The target is a DUF2949 domain-containing protein from unclassified Synechococcaceae.

Target sequence: MYSSGSPHLSHSDEQLYQFVEQRGLLQPQQLALALKLQRQLYGPLEMILWQLGFINSFDLAQFWDFKAGLSLSQN

Starting binder sequence: SLRKLIEFEIQVLKILASDKSDEEKIKEVKKLVEEFKKNASPKDLEAYREGLGGLAAFVSNDKNLPLAIKRFKNISKEERDYLIEYAKKLLQ

Modelled complex:
Amino acid sequence: MYSSGSPHLSHSDEQLYQFVEQRGLLQPQQLALALKLQRQLYGPLEMILWQLGFINSFDLAQFWDFKAGLSLSQN
Amino acid sequence: SLRKLIEFEIQVLKILASDKSDEEKIKEVKKLVEEFKKNASPKDLEAYREGLGGLAAFVSNDKNLPLAIKRFKNISKEERDYLIEYAKKLLQ
Repeated sequence: MYSSGSPHLSHSDEQLYQFVEQRGLLQPQQLALALKLQRQLYGPLEMILWQLGFINSFDLAQFWDFKAGLSLSQN
Repeated sequence: SLRKLIEFEIQVLKILASDKSDEEKIKEVKKLVEEFKKNASPKDLEAYREGLGGLAAFVSNDKNLPLAIKRFKNISKEERDYLIEYAKKLLQ
């Protein structure tokens, strides 16, 4: 069990966060709120963003593709 | 190795995007989550925790499933149809 790290920020969530931030896709305040809520709800970052209404379902699918590409390229 | 996780994600998506009642959606998704956790390999479970089954991972928390059901009711028909088509492509 991993209990000493950052249990709310998986590698794929860190990469998605950087992608979203660098592209200016969301306001910094929206990202900060998403991270705060993620600690309460537990779940992948893109699902928190979608649940909050900060991204639509088209963005959601693109973020899923982004994460899948990270995993496949690492193997 | 990830096919079971992808199939699980797609099944959850199809249920949530369907016209079933909220009660039926909750029952069916909870059953799928339990079956996945019971039958998944350690690699499937690690990938699930890494967020590769994003919707399924989200709704596995009891607080989140009703929220996701409500969110799906508030997205447009175009968005719902898009997510259904996305899921079909994952099975190709």

All structures and outcomes described here come from computational prediction, and no affinity has been measured.

Step 1 introduces A17E+F58Y+A68V+L83M. Binder Phe58 packs against target Met47, Ile48 and Gln51, Ala68 grazes target Trp50 and Gln51, Leu83 meets target Ser57 and Trp64, and Ala17 has no steady contact. In the prediction, the changes render the binder more potent at binding the target, and all four are kept. Tyr58 extends the ring's contacts to target Gly43 and Pro44, while Val68 and Met83 both settle against target Trp50. Fuller burial of this indole may help, although no single change can be credited.

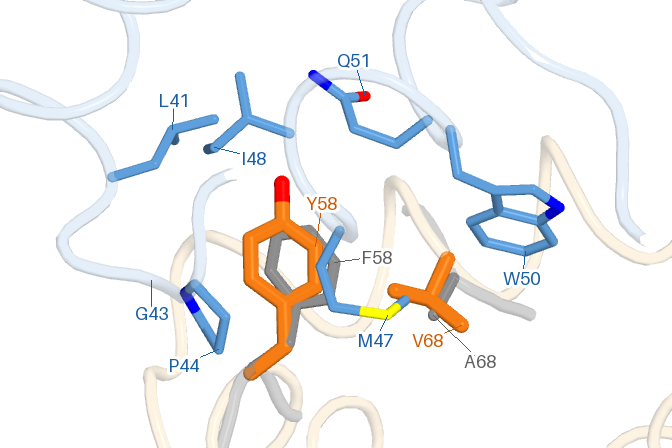
F58Y and A68V near target Pro44, Met47, Trp50 and Gln51, with old side chains in gray, new ones in orange and target residues in blue. Throughout, dashed lines are the polar contacts of just the one model drawn; the text follows the consensus of the predictions, so the two can differ.

Step 2 tests N64V+E79T. Binder Asn64 hydrogen-bonds to the backbone of target Leu41, and Glu79 bonds to target Ser57 and lies against Phe58. According to the prediction, the pair makes the binder far worse at holding the target, so it is discarded. No reliable complex emerges. Valine has no polar side-chain group, and threonine is probably too short to replace glutamate.

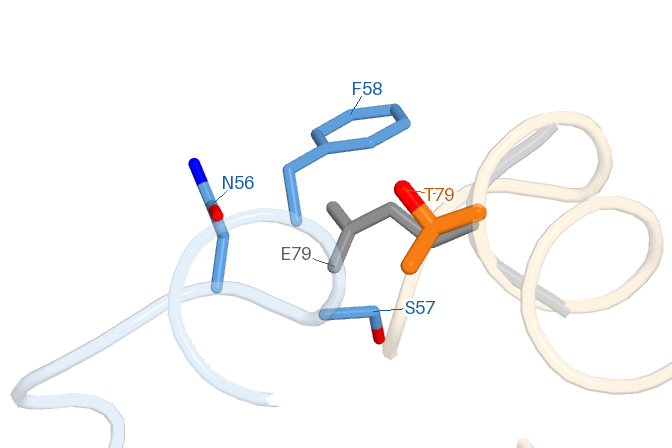
E79T, overlaid on the earlier pose, beside target Asn56, Ser57 and Phe58.

Step 3 combines R71M+E79Y. Binder Arg71 bonds to the backbone of target Trp50 and Ile55 and packs against Trp50 and Gln51, while Glu79 engages target Ser57. The predicted affinity trails that of the best design so far by a wide margin, and the binder's placement is uncertain. Methionine can mimic the aliphatic stem of arginine but cannot donate to backbone carbonyls, and tyrosine removes the carboxylate near target Ser57.

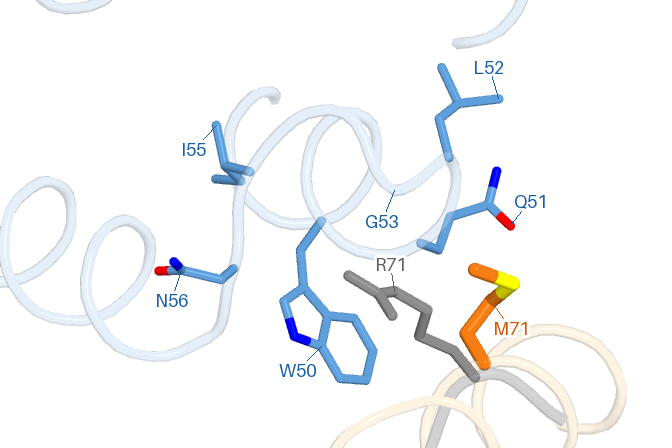
R71M, overlaid on the earlier pose, near target Trp50, Gln51 and Ile55.

Step 4 makes S60H+Y82K. Binder Ser60 has no lasting contact, and Tyr82 rests on target Phe58 and Ala61. The modelling indicates that the pair probably improves binding, and both changes are carried forward. Lys82 keeps the same partners, and His60 stays clear of the target. Binder Asn64 gains a bond to the backbone of target Tyr42, and Glu79 adds contacts with target Asn56 and Ser57. These gains lie away from the changed residues and may reflect a subtle reseating.

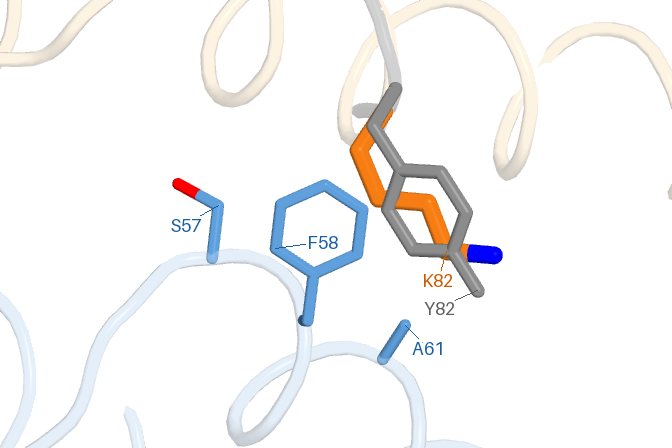
Y82K beside target Ser57, Phe58 and Ala61.

Step 5 applies A56V+V68A+K82F+M83L. Binder Val68 and Met83 pack against target Trp50, with Met83 also reaching Ser57 and Leu60. Lys82 lies on target Phe58 and Ala61, and Ala56 has no steady partner. Applied to this binder, the set is predicted to be detrimental to binding and is not retained. Phe82 adds target Ser57, Ala68 makes a backbone bond to target Gln51, and Leu83 turns to target Trp64. Neither 68 nor 83 now packs on target Trp50, which plausibly outweighs the gains.

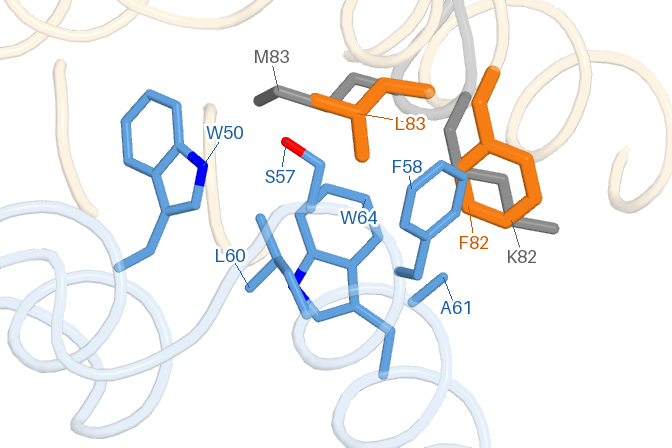
M83L and K82F among target Trp50, Ser57, Phe58, Ala61 and Trp64.

Step 6 introduces G54M+L55I+Y58F+R71Y. Binder Gly54 skims target Pro44, Glu46, Met47 and Trp64, and Leu55 touches target Met47. Tyr58 and Arg71 hold their packing and backbone bonds around target Gln51. Next to the best design so far, the variant is predicted to bind far worse, with no well-defined arrangement. The starting binder accommodates Phe58, so crowding at 54 or loss of the arginine is a likelier cause.

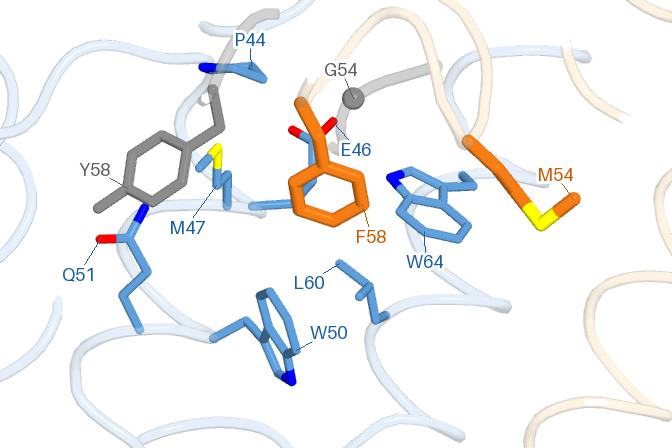
Y58F and G54M near target Pro44, Glu46, Met47 and Trp64.

Step 7 tests L52K+Y58L+M83L+Y86K. Binder Leu52 touches target Ala68, Tyr58 covers the patch around target Met47, and Met83 meets target Trp50. Tyr86 packs against target Ala61, Trp64 and Asp65 and hydrogen-bonds to Asp65. The changes are expected to render the binder much less potent at binding, and the model cannot dock it convincingly. Lysine could pair with the aspartate, but removing two aromatic rings probably sacrifices too much packing.

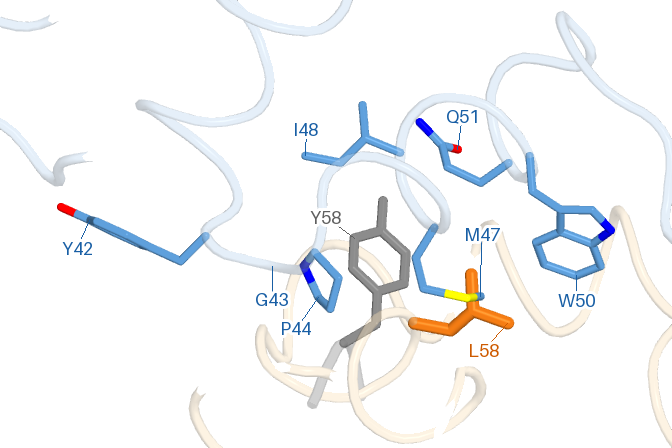
Y58L, overlaid on the earlier pose, near target Pro44, Met47, Ile48 and Gln51.

Step 8 makes E50D+Y58Q+N61Q+E78Y. Binder Glu50 and Glu78 only brush target Ser12 and Phe58, respectively. Asn61 bonds to the backbone of target Leu41, and Tyr58 lies on target Met47 and its neighbors. According to the prediction, the set makes the binder much worse at holding the target, leaving its position unresolved. Glutamine is probably a poor cover for the largely nonpolar patch at 58, and the extra methylene at 61 may misplace the amide.

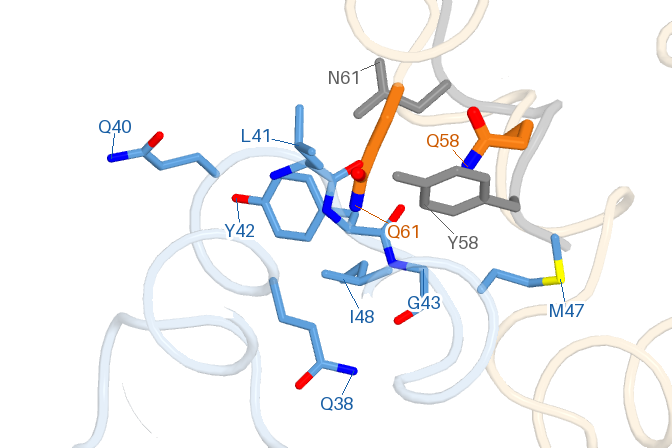
Y58Q and N61Q, overlaid on the earlier pose, near target Leu41, Tyr42, Met47 and Ile48.

Step 9 pairs R49T+N64M. Binder Arg49 grazes target Ser10 and Ser12, while Asn64 bonds to the backbone of target Leu41 and Tyr42. The computed affinity falls far below that of the best design so far, and no dependable binding mode is found. Since Arg49 is peripheral, the more plausible cause is loss of the amide that satisfies this target loop.

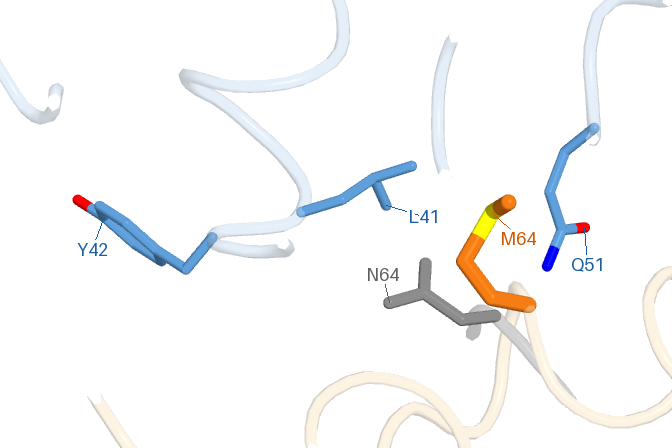
N64M beside target Leu41, Tyr42 and Gln51.

Step 10 applies G54Y+F72I. Binder Gly54 sits close to target Met47 and Trp64, and Phe72 packs on target Trp50. In the model, the pair probably impairs binding severely. Tyr54 meets target Trp64 and Ile72 keeps Trp50, but the binder shifts, losing contacts with target Tyr42, Pro44 and Asn56. A large ring in place of glycine may wedge the surfaces apart.

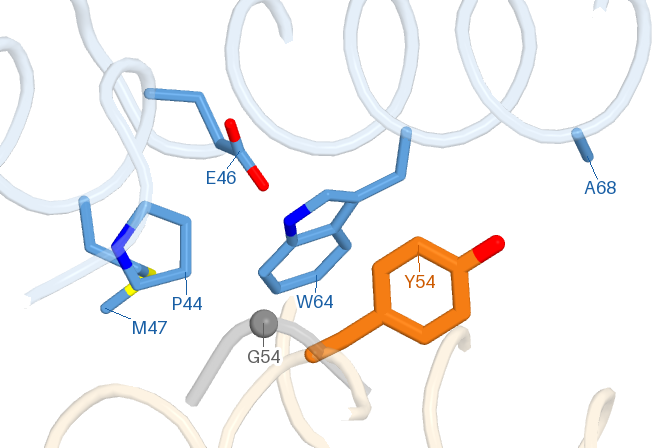
G54Y among target Pro44, Glu46, Met47, Trp64 and Ala68.

Step 11 combines G54V+R71E+M83K+Y86F. Binder Gly54 skims target Met47, Arg71 bonds to the backbone of target Trp50 and Ile55, Met83 packs on target Trp50 and Leu60, and Tyr86 bonds to target Asp65. The combination is predicted to be strongly detrimental to binding and yields no trustworthy complex. Each change is suspect: valine adds bulk, glutamate faces carbonyl oxygens, lysine brings charge to a nonpolar site, and phenylalanine lacks the hydroxyl.

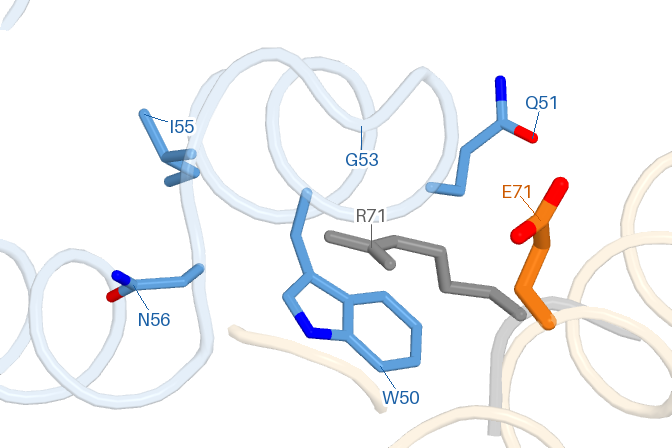
R71E, overlaid on the earlier pose, near target Trp50, Gln51, Gly53 and Ile55.

Step 12 introduces V68Q+F72H+E79K+K82M. Binder Val68 and Phe72 contact target Trp50, Glu79 engages target Asn56, Ser57 and Phe58, and Lys82 rests on target Phe58 and Ala61. Next to the best design so far, the variant binds far worse in the prediction and cannot be placed with certainty. The indole's neighbors become more polar, and lysine cannot accept hydrogen bonds as glutamate does. Either effect could be responsible.

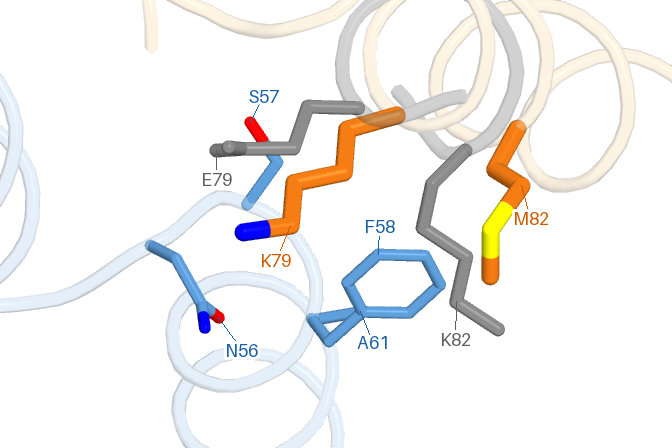
E79K and K82M, overlaid on the earlier pose, beside target Asn56, Ser57, Phe58 and Ala61.

Step 13 tests F72S+Y86H. Binder Phe72 lies against target Trp50, and Tyr86 spans target Ala61, Trp64 and Asp65. The pair renders the modelled binder far less potent at binding, with no clear docking geometry. Serine gives up nonpolar surface, and histidine may be too short to reproduce the tyrosine's bonds to target Asp65.

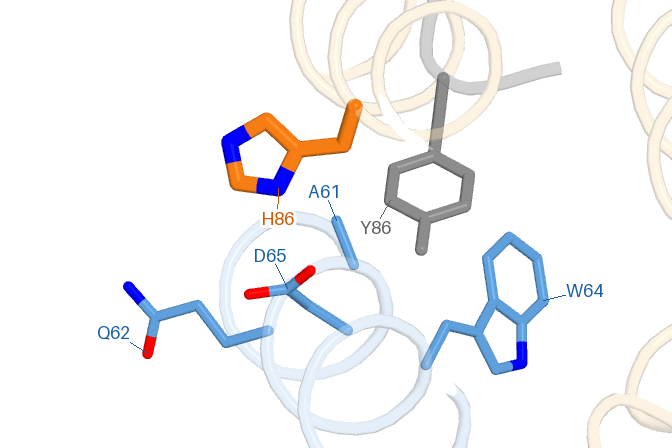
Y86H beside target Ala61, Trp64 and Asp65.

Step 14 makes R49K+I75M. Binder Arg49 lightly contacts target Ser10 and Ser12, as Ile75 does target Trp50 and Ser57. According to the prediction, the changes make the binder far worse at holding the target. Lys49 has no steady contact. Met75 packs on target Trp50, but binder Phe72 loses that residue, and Arg71 and Tyr58 lose packing on target Gln51 and Gly43, respectively. Methionine may displace its neighbors, though this hardly explains so large a decline.

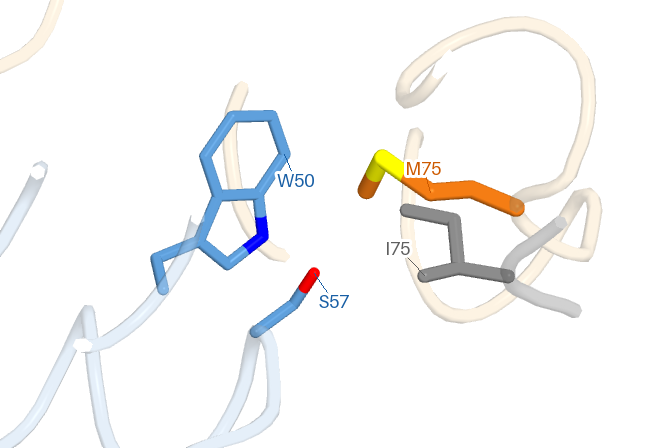
I75M beside target Trp50 and Ser57.

Step 15 applies Y58L+V68G+K82Y+Y86K. Binder Tyr58 covers target Met47 and its surroundings, Val68 touches target Trp50, Lys82 meets target Phe58 and Ala61, and Tyr86 engages target Trp64 and Asp65. The predicted affinity lags well behind that of the best design so far, and the complex is poorly defined. Packing is probably stripped from three sites at once, and glycine may also destabilize its helix.

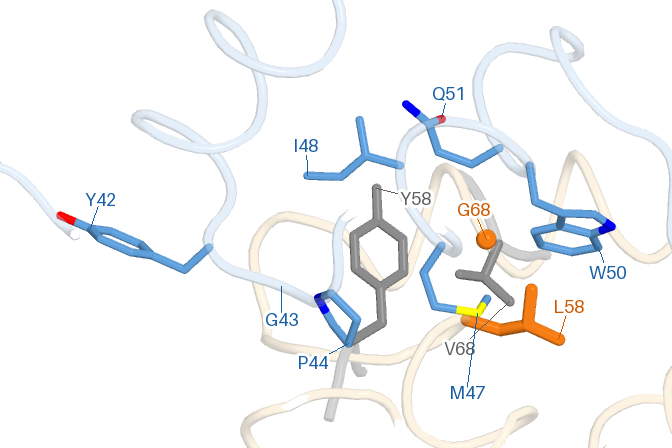
Y58L and V68G, overlaid on the earlier pose, near target Met47, Ile48, Trp50 and Gln51.

Step 16 pairs D44E+Y48I. Neither binder Asp44 nor Tyr48 contacts the target consistently. By the model's estimate, the pair probably improves binding, and both changes are kept. Glu44 still has no partner and Ile48 only grazes target Tyr2, but the binder's Gly51 backbone now bonds to target Ser12 and Lys67, and Leu52 packs on target Lys67. Binder Phe72 loses target Trp50, and Glu79 loses some contacts with target Asn56 and Ser57. The benefit seems indirect, perhaps from a repositioning of the loop that follows this helix.

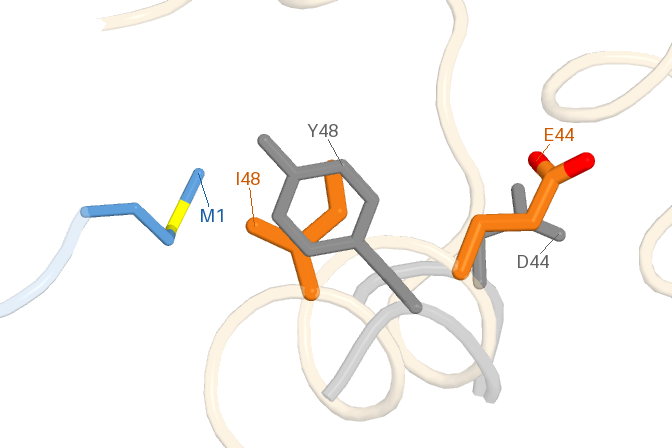
Y48I and D44E, shown with target Met1.

Step 17 tests L55S+K89I. Binder Leu55 packs against target Met47, and Lys89 has no regular partner. Applied to this binder, the pair is predicted to be highly detrimental to binding, and no credible complex forms. Serine probably leaves a gap beside the target methionine and may also weaken the binder's own core.

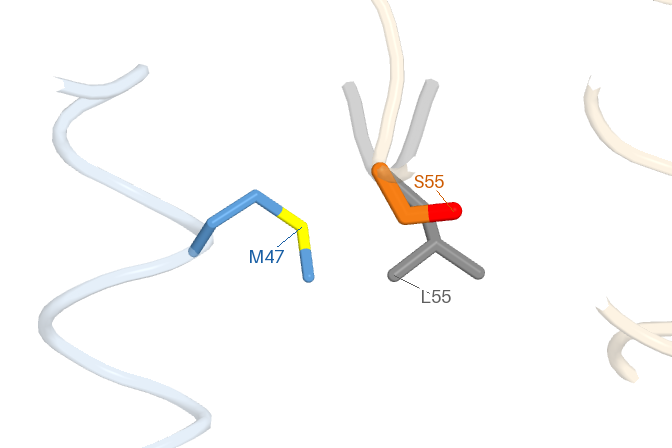
L55S, overlaid on the earlier pose, beside target Met47.

Step 18 introduces I48Y+Y58L+K82Y+M83L. Binder Ile48 brushes target Tyr2, and Tyr58 covers target Gly43, Pro44, Met47, Ile48 and Gln51. Lys82 lies on target Ser57 and Phe58, and Met83 on target Trp50, Ser57 and Leu60. Next to the best design so far, the variant is computed to bind far worse. Leu58 retains only target Met47, Leu83 trades target Trp50 and Leu60 for Trp64, and the backbone bonds to target Ser12 and Lys67 disappear. Scattered gains, including Tyr82 on target Ala61, apparently cannot compensate.

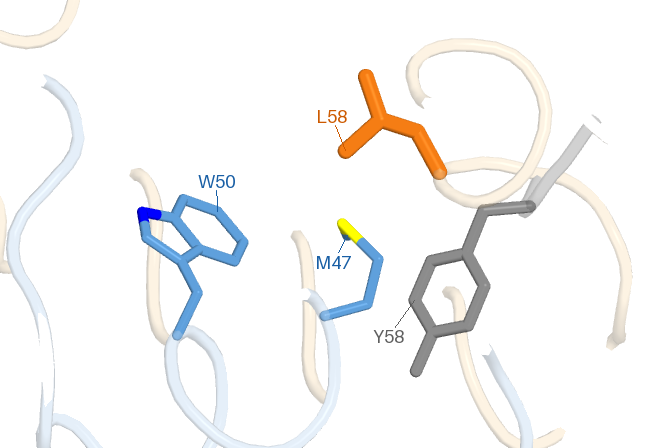
Y58L near target Met47 and Trp50, with the earlier binder overlaid on the new pose.

Step 19 combines R49K+Y58L+N64P+Y86A. Binder Arg49 grazes target Tyr2 and Ser10, Tyr58 covers the target's Met47 patch, Asn64 bonds to target Leu41 and Tyr42, and Tyr86 engages target Asp65. In the prediction, the changes render the binder much less potent at binding, and its location is indeterminate. Proline cannot donate hydrogen bonds, and the likely damage is compounded by the removal of both tyrosine rings.

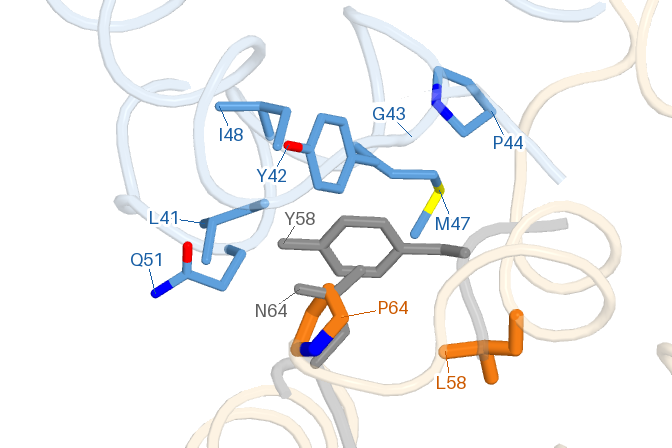
Y58L and N64P, overlaid on the earlier pose, near target Leu41, Tyr42, Met47 and Gln51.

The best design overall comes from step 16 and carries A17E+D44E+Y48I+F58Y+S60H+A68V+Y82K+L83M. It is predicted to bind far better than the starting binder, through a confidently modelled interface.

Final binder sequence: SLRKLIEFEIQVLKILESDKSDEEKIKEVKKLVEEFKKNASPKELEAIREGLGGLAAYVHNDKNLPLVIKRFKNISKEERDKMIEYAKKLLQ

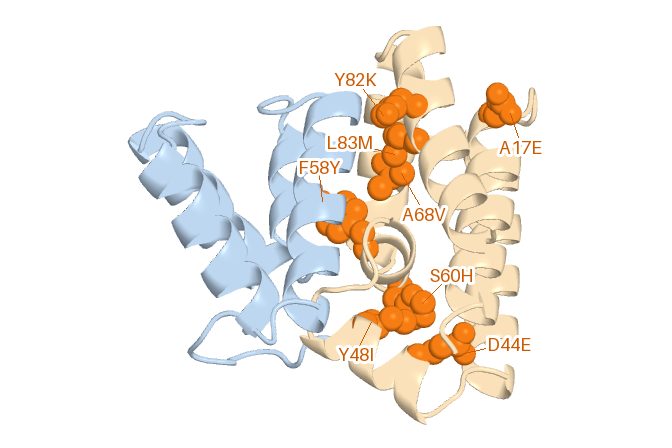
The final complex, with the target in pale blue, the binder in pale orange and side chains that differ from the start as orange spheres.

The predictions favor nonpolar packing framed by hydrogen bonds, many of them to the target's backbone. Target Met47 and its neighbors suit an aromatic ring at binder position 58, tyrosine in the best design, supported by Leu55. Target Trp50 suits Val68 and Met83. The main polar anchors are binder Asn61 and Asn64 at the target's Leu41–Tyr42 loop, Arg71 at the backbone of target Trp50 and Ile55, Glu79 at target Ser57, and Tyr86 at target Asp65. Lysine serves at 82, and Ile48 with Glu44 accompanies extra backbone bonds to target Ser12 and Lys67.

The predictions disfavor bulk in place of binder Gly54, nonaromatic residues at 58, smaller or more polar residues at 72, and replacement of the polar anchors. Because every step alters several residues together, these preferences remain inferences about individual positions.